# A nanobody against a Dysgonomonas polysaccharide deacetylase family protein

Target sequence: MFSADSVFEGAPSILKTLDKNKIKASFFLTGNCLRMKEHEPVIKEIIRKGHYVGGHSDKHLLYAPWGNRQQSLVSADSLINDLRQNMAELAKFGIDISKVHYYLPPYEWYNLSNVGLVEAQGQVVINFTSGLRTAADYTTPDMKNYMSSQQLIDQLFTFEKENGLNGGIILIHPGTHPTRTDKLYLRLDEIIKELKKKGYSFDRL

Starting nanobody, numbered sequentially: QVQLQESGGGLVQAGGSLRLSCAASGSISSDYIGGWYRQAPGKQREFVAISQRYSTDYAGSVKGRFTISRDNAKNTVYLQMNSLEPEDTAVYYCNVLDFREEYWGQGTQVTVSA

Co-folded model of the target and the binder:
Amino acid sequence: MFSADSVFEGAPSILKTLDKNKIKASFFLTGNCLRMKEHEPVIKEIIRKGHYVGGHSDKHLLYAPWGNRQQSLVSADSLINDLRQNMAELAKFGIDISKVHYYLPPYEWYNLSNVGLVEAQGQVVINFTSGLRTAADYTTPDMKNYMSSQQLIDQLFTFEKENGLNGGIILIHPGTHPTRTDKLYLRLDEIIKELKKKGYSFDRL
Amino acid sequence: QVQLQESGGGLVQAGGSLRLSCAASGSISSDYIGGWYRQAPGKQREFVAISQRYSTDYAGSVKGRFTISRDNAKNTVYLQMNSLEPEDTAVYYCNVLDFREEYWGQGTQVTVSA
């Protein structure tokens, strides 16, 4: 799966790699991402090629703080209105929103109350497989928690060796801050080839 | 590295106003999430207000009376508190969320007399 807010520079490269490998994948896009004119050609191409496209909040709202996950930072009305706006932006691209079933919460961080509100709107909350670290490709060299793309790949295959990846969901960001020049999405073909060598197949949601 | 310093607390009569400030020192992104919490004596810390890039939200007990705002050039978060009531008496804590990092201030006392 691929999740994006305002930065989306890797999407053309990802699409080329997915085409080369004959893979359909899943994209979770914010309203911020969808409204940017420079993203319009690549988003239309994602849809035309039959990838899943779902929501990732309209404004990328944080639902809960890091230190107290049970505390909601958004009112029910704010969360519901944000979901509705995200679906409206998807619909502007001609997506049939009655088929948009899966939703990835912003920051992949939420509580049970947040899940209840999303499900009351007719969507199913999805997330990447617990224990995978590829989502840390957002990190930049100046961050305490920085992980290089090689470290992320090594962690992915350590997880695979110890746990397997059957039914696993891998999250990669198709856009990251410019100071991260070590883009994980540029290593996508390598990851796909190694997993295929191990007998895995790939599917969209 | 990031330190938060609250100011603007004090003693005020019921119906009065106060403005709290929270200045962040150190390096934070322009997308940081600023918030306010409060803790009354003998109670748990409770959420008051939050400012995200494109959104604000409030606890029901303060909605319409309190306004959160910020000055990103100064990395400062504000809480304008109007129509103060004795029940608003608490230590007010600034909170900053910057990606996966969470920072807290030391708190500023607000006391609302009847």

All structures and binding effects here are computed predictions, not experimental findings.

## Trial 1: Thr56Ile/Phe99Leu

Q: Does Thr56Ile/Phe99Leu leave predicted binding intact?

A: No, it impairs it severely, and no reliable pose emerges. In the starting nanobody, CDR2's Thr56 has no steady contact, while CDR3's Phe99 rests against the target's Tyr138 and Met143. Leucine may fill that site poorly, though either mutation could be responsible.

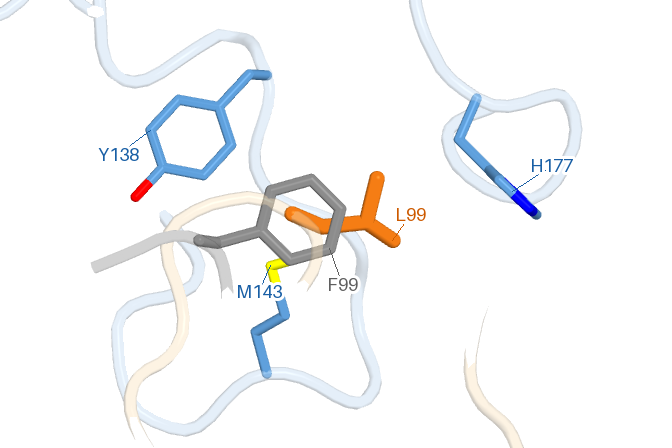
Phe99Leu near Tyr138, Met143 and His177, with the old side chain gray, the new one orange and target residues blue. Dashes in these pictures mark polar contacts in a single prediction; the discussion ignores those that don't recur across predictions.

## Trial 2: Phe99Arg/Glu101Gln

Q: How does Phe99Arg/Glu101Gln compare with the starting nanobody on predicted binding?

A: Far ahead, and it becomes the working design. Arg99 keeps phenylalanine's contact with target Met143, adding a salt bridge to Asp142, a hydrogen bond to Thr140 and packing against His177. Glu101 only grazed target Trp66, whereas Gln101 meets Met143 and hydrogen-bonds to Asn145. Together, the mutations probably suit this acidic loop by making CDR3 more positive.

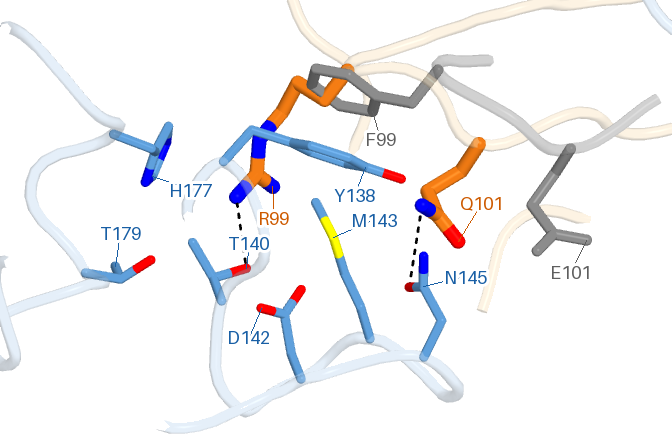
Phe99Arg/Glu101Gln beside target Thr140, Asp142, Met143 and Asn145.

## Trial 3: Asp57Ser/Leu97Ile

Q: What does Asp57Ser/Leu97Ile do to predicted binding strength?

A: Essentially nothing, and neither mutation is kept. Serine loses Asp57's hydrogen bonds to target Ser75 and Ser78, and isoleucine loosens Leu97's contact with target Leu62 and Trp66. The contacts do not explain why these losses cost so little.

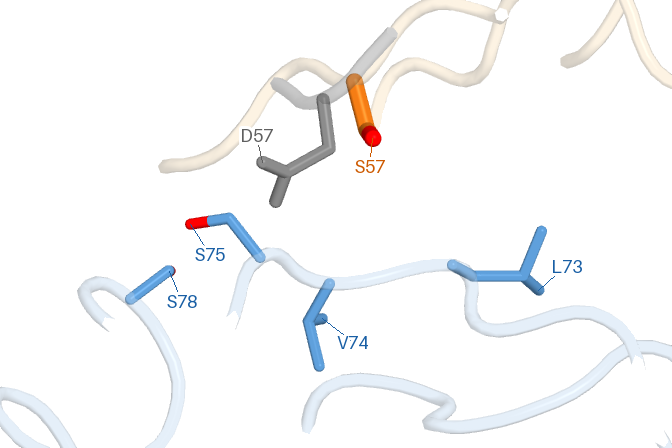
Asp57Ser beside target Val74, Ser75 and Ser78.

## Trial 4: Arg100Ile/Gln101Arg

Q: Arg100Ile/Gln101Arg would impair predicted recognition of the target. True?

A: True, severely, so the pair is dropped. Arg100 lies against target Tyr107 and Tyr138 and forms a salt bridge with Glu108. Isoleucine loses all of this and the pose shifts, with Arg101 now reaching target Thr140 and Asp142. A neighboring arginine apparently cannot substitute.

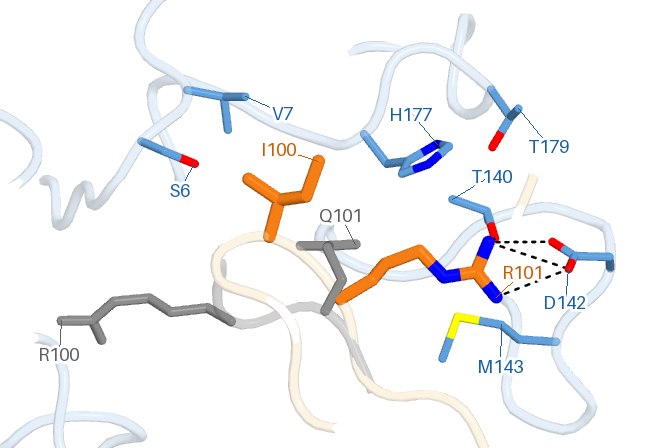
Arg100Ile/Gln101Arg near target Val7, Asp142 and His177, with the old binder laid onto the new pose.

## Trial 5: Arg53Met/Arg100Lys

Q: Does modelled binding survive Arg53Met/Arg100Lys?

A: No, it suffers badly, and both are discarded. Methionine loses Arg53's faint contact with target Lys59 and Leu61. Lys100 retains the Glu108 salt bridge and aromatic packing but loses a hydrogen bond to the target's Tyr107 backbone. These modest changes hardly explain the drop, though charge alone may not replace arginine's flat guanidinium group.

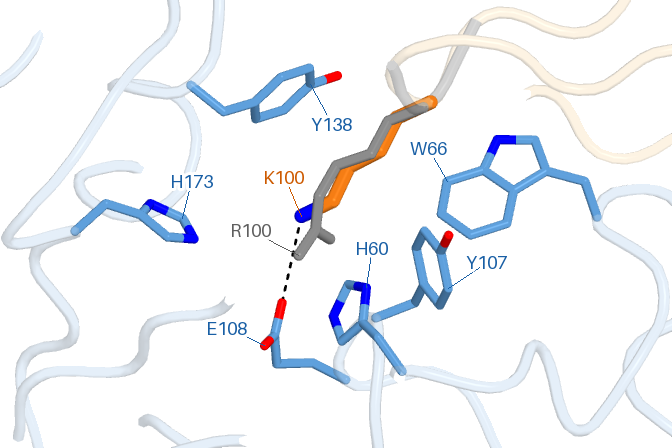
Arg100Lys among target Trp66, Tyr107, Glu108 and Tyr138.

## Trial 6: Leu97Tyr/Arg100Leu

Q: How does Leu97Tyr/Arg100Leu stack up against the working design on predicted binding?

A: Far behind, so it is set aside. Tyr97 keeps leucine's packing and adds a hydrogen bond to target Trp66. Leu100 still touches the target's aromatic rings but cannot pair with Glu108. That lost salt bridge is a plausible cause, although tyrosine's bulk may contribute.

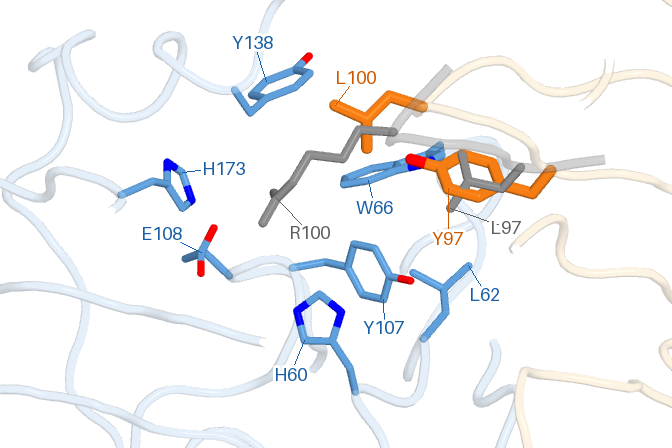
Leu97Tyr/Arg100Leu near target Leu62, Trp66, Tyr107 and Glu108.

## Trial 7: Gln52Met/Gln101Met

Q: How is binding strength expected to respond to Gln52Met/Gln101Met?

A: It falls sharply, with no dependable pose, and the working design stands. CDR2's Gln52 nestles against target Leu61 and Leu62 and hydrogen-bonds to Leu62's backbone, while Gln101 bonds to target Asn145. Methionine has similar length but lacks the amide, suggesting that at least one of these bonds matters.

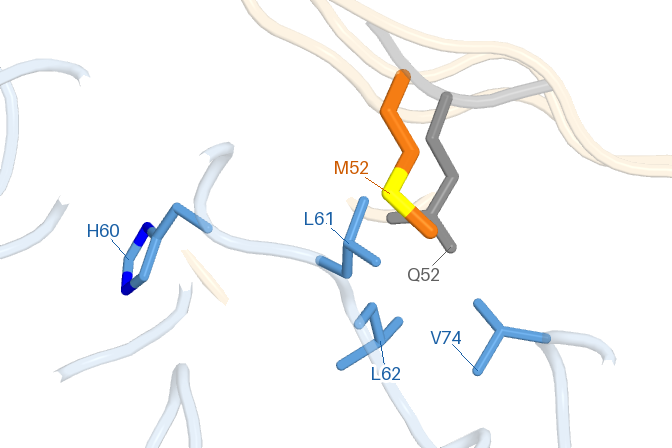
Gln52Met beside target Leu61 and Leu62.

## Trial 8: Asp57Glu/Arg99Lys

Q: Asp57Glu/Arg99Lys would weaken modelled recognition. True?

A: True, greatly, and neither is retained. The longer Glu57 keeps aspartate's hydrogen bond to target Ser78 but loses those to Ser75. Lys99 touches only target His177, giving up Thr140, Asp142 and Met143. Since position 57 tolerates serine in trial 3, losing arginine seems the likelier cause.

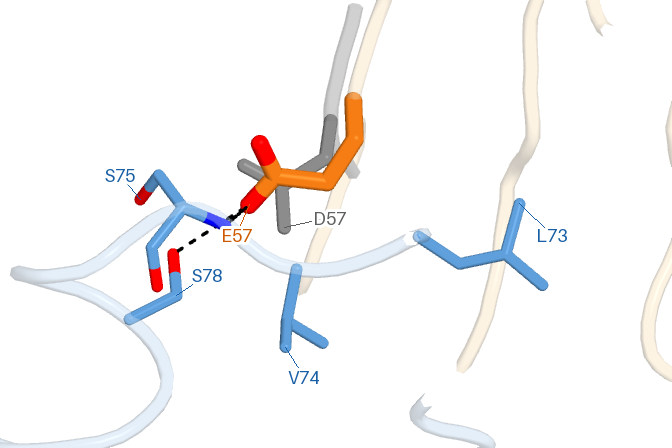
Asp57Glu near target Leu73, Val74, Ser75 and Ser78.

## Trial 9: Leu97Ile/Gln101Asn

Q: Does Leu97Ile/Gln101Asn preserve predicted binding?

A: No, it impairs it, and the pair is dropped. Ile97 keeps target Trp66 but loses Leu62. Asn101, one carbon shorter than glutamine, no longer reaches target Met143 or Asn145, and the binder's Arg99 loses its bond to Thr140. With Leu97Ile tolerated in trial 3, the shorter amide is the stronger suspect.

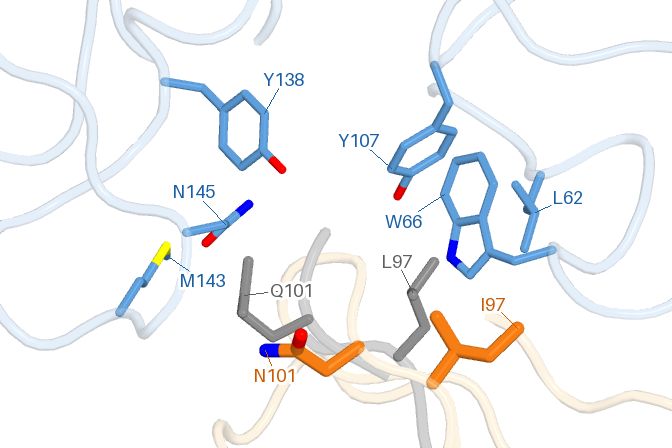
Leu97Ile/Gln101Asn near target Leu62, Trp66, Met143 and Asn145.

## Trial 10: Asp31Thr/Ser55Val

Q: Where does Asp31Thr/Ser55Val stand against the working design on computed binding?

A: Ahead, and both mutations carry forward. CDR1 position 31 has no steady contact before or after. In CDR2, Ser55 only brushes target Leu61 and Ser78, whereas Val55 settles against Leu61. This hydrophobic pairing plausibly helps, though Thr31's share is unknown.

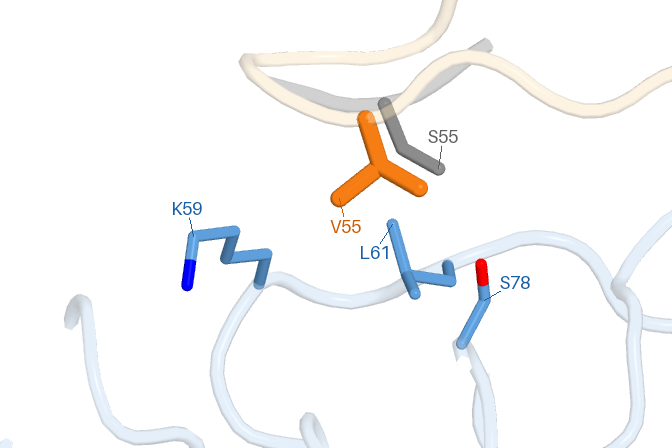
Ser55Val beside target Lys59, Leu61 and Ser78.

## Trial 11: Gln52Ser/Arg99Leu

Q: What is the predicted impact of Gln52Ser/Arg99Leu on binding strength?

A: A steep decrease, with no credible pose, so neither stays. Serine is probably too short for Gln52's bond to the target's Leu62 backbone, and leucine cannot reproduce Arg99's bonds to target Thr140 and Asp142. Either loss might suffice.

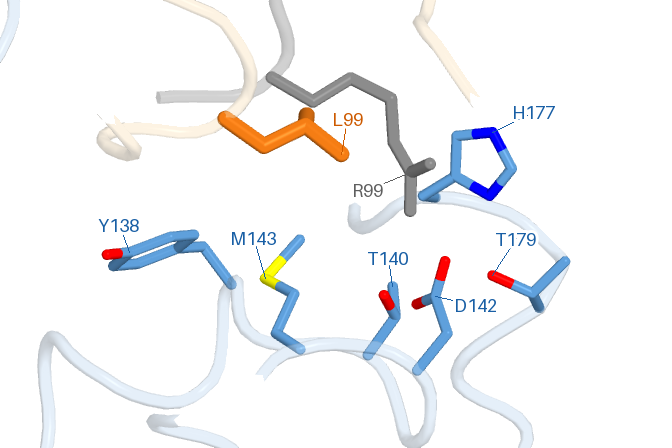
Arg99Leu near target Thr140, Asp142, Met143 and His177.

## Trial 12: Arg53Asn/Leu97Ile

Q: Arg53Asn/Leu97Ile would impair predicted recognition. True?

A: Not true; recognition improves, making this the working design. Arg53, which by now forms a salt bridge with target Asp5, lies against the like-charged Lys59. Asn53 gives up the bridge but keeps that packing and hydrogen-bonds to Lys59's backbone. Ile97 only skims target Leu62 and Trp66, so the neutral amide is the likelier contributor.

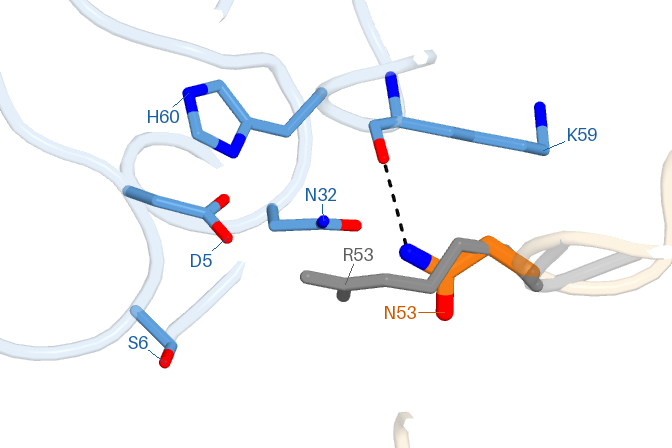
Arg53Asn near target Asp5 and Lys59.

## Trial 13: Asn53Asp/Val55Tyr

Q: Is binding expected to stay intact with Asn53Asp/Val55Tyr?

A: No, it weakens, and both are discarded. Aspartate lacks asparagine's hydrogen-bond donor and loses the bond to target Lys59. Tyr55 keeps valine's contact with target Leu61 and reaches Val74 and Ser75, while the binder's Asp57 loses its hold on both. The large ring may be crowding its neighbor.

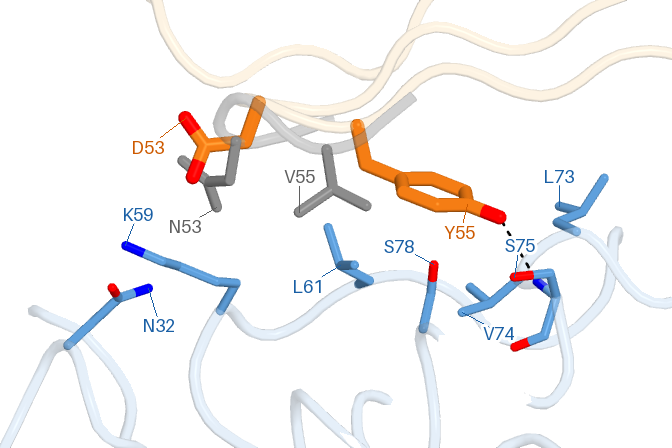
Asn53Asp/Val55Tyr near target Lys59, Leu61, Val74 and Ser75.

## Trial 14: Asn53Arg/Val55Ser

Q: How does Asn53Arg/Val55Ser compare with the working design on modelled binding?

A: Far behind, so it is not kept. Restoring these starting residues replaces the backbone hydrogen bond to target Lys59 and the packing on Lys59 and Leu61 with glancing contacts. This supports Asn53 and Val55 as a pair without separating their contributions.

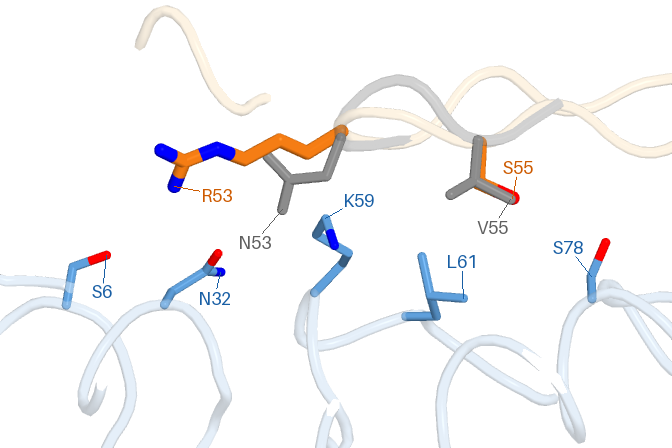
Asn53Arg/Val55Ser near target Asn32, Lys59 and Leu61.

## Trial 15: Ile50Glu/Arg100Ser

Q: What happens to predicted binding strength with Ile50Glu/Arg100Ser?

A: It drops heavily, and the working design stands. Ile50's contact with target Leu73 and Arg100's with Tyr107, Glu108 and Tyr138 all disappear. The nanobody adopts a different pose, with Glu50 pairing with target Arg69 and Ser100 with Glu119. These bonds apparently cannot replace the original anchors.

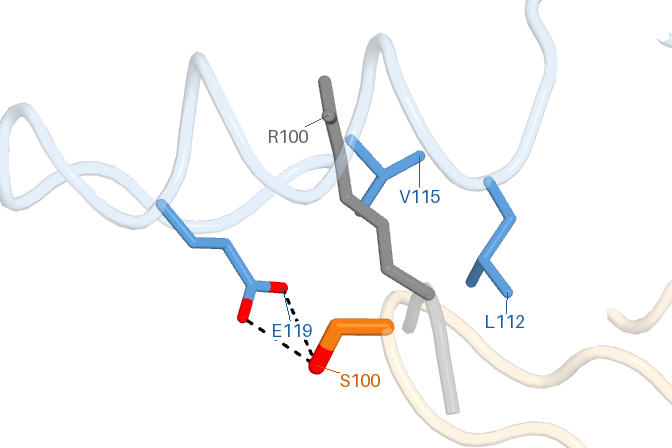
Arg100Ser near target Leu112, Val115 and Glu119, with the old binder laid onto the new pose.

## The final design

The best design comes from trial 12 and carries Asp31Thr/Arg53Asn/Ser55Val/Leu97Ile/Phe99Arg/Glu101Gln. Its interface is confidently modelled, and its predicted binding far exceeds that of the starting nanobody.

Final sequence: QVQLQESGGGLVQAGGSLRLSCAASGSISSTYIGGWYRQAPGKQREFVAISQNYVTDYAGSVKGRFTISRDNAKNTVYLQMNSLEPEDTAVYYCNVIDRRQEYWGQGTQVTVSA

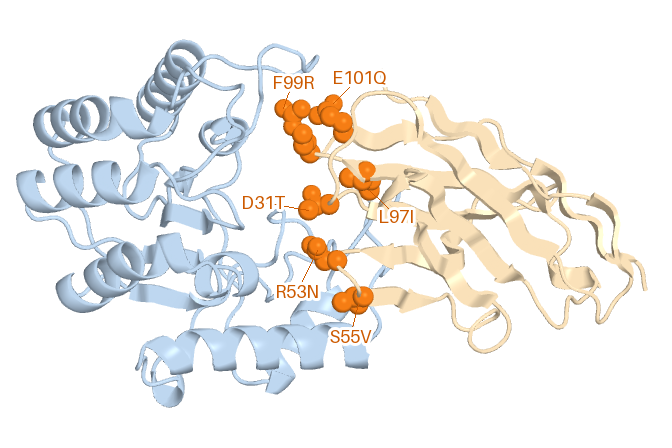
The final complex, with the target pale blue, the binder pale orange and side chains that differ from the start as orange spheres.

## What this target wants

In CDR3, the predictions favor arginine at 99 for the target's Thr140 and Asp142, arginine at 100 for its Glu108 and neighboring tyrosines, and glutamine at 101 against its Met143. In CDR2, they favor amides at 52 and 53 for the target's Leu62 and Lys59 backbones, and a compact hydrophobic valine at 55. The binder's Ile33 covers target Leu62, while its Phe47 and Ile50 cover Leu73. Position 57 appears more forgiving, and 97 accepts leucine or isoleucine.

The predictions discourage replacing either arginine, even with lysine, losing the amide at 52 or 53, shortening 101, putting a bulky ring at 55 or charging 50. Because every trial pairs two mutations, each single-position preference remains an inference.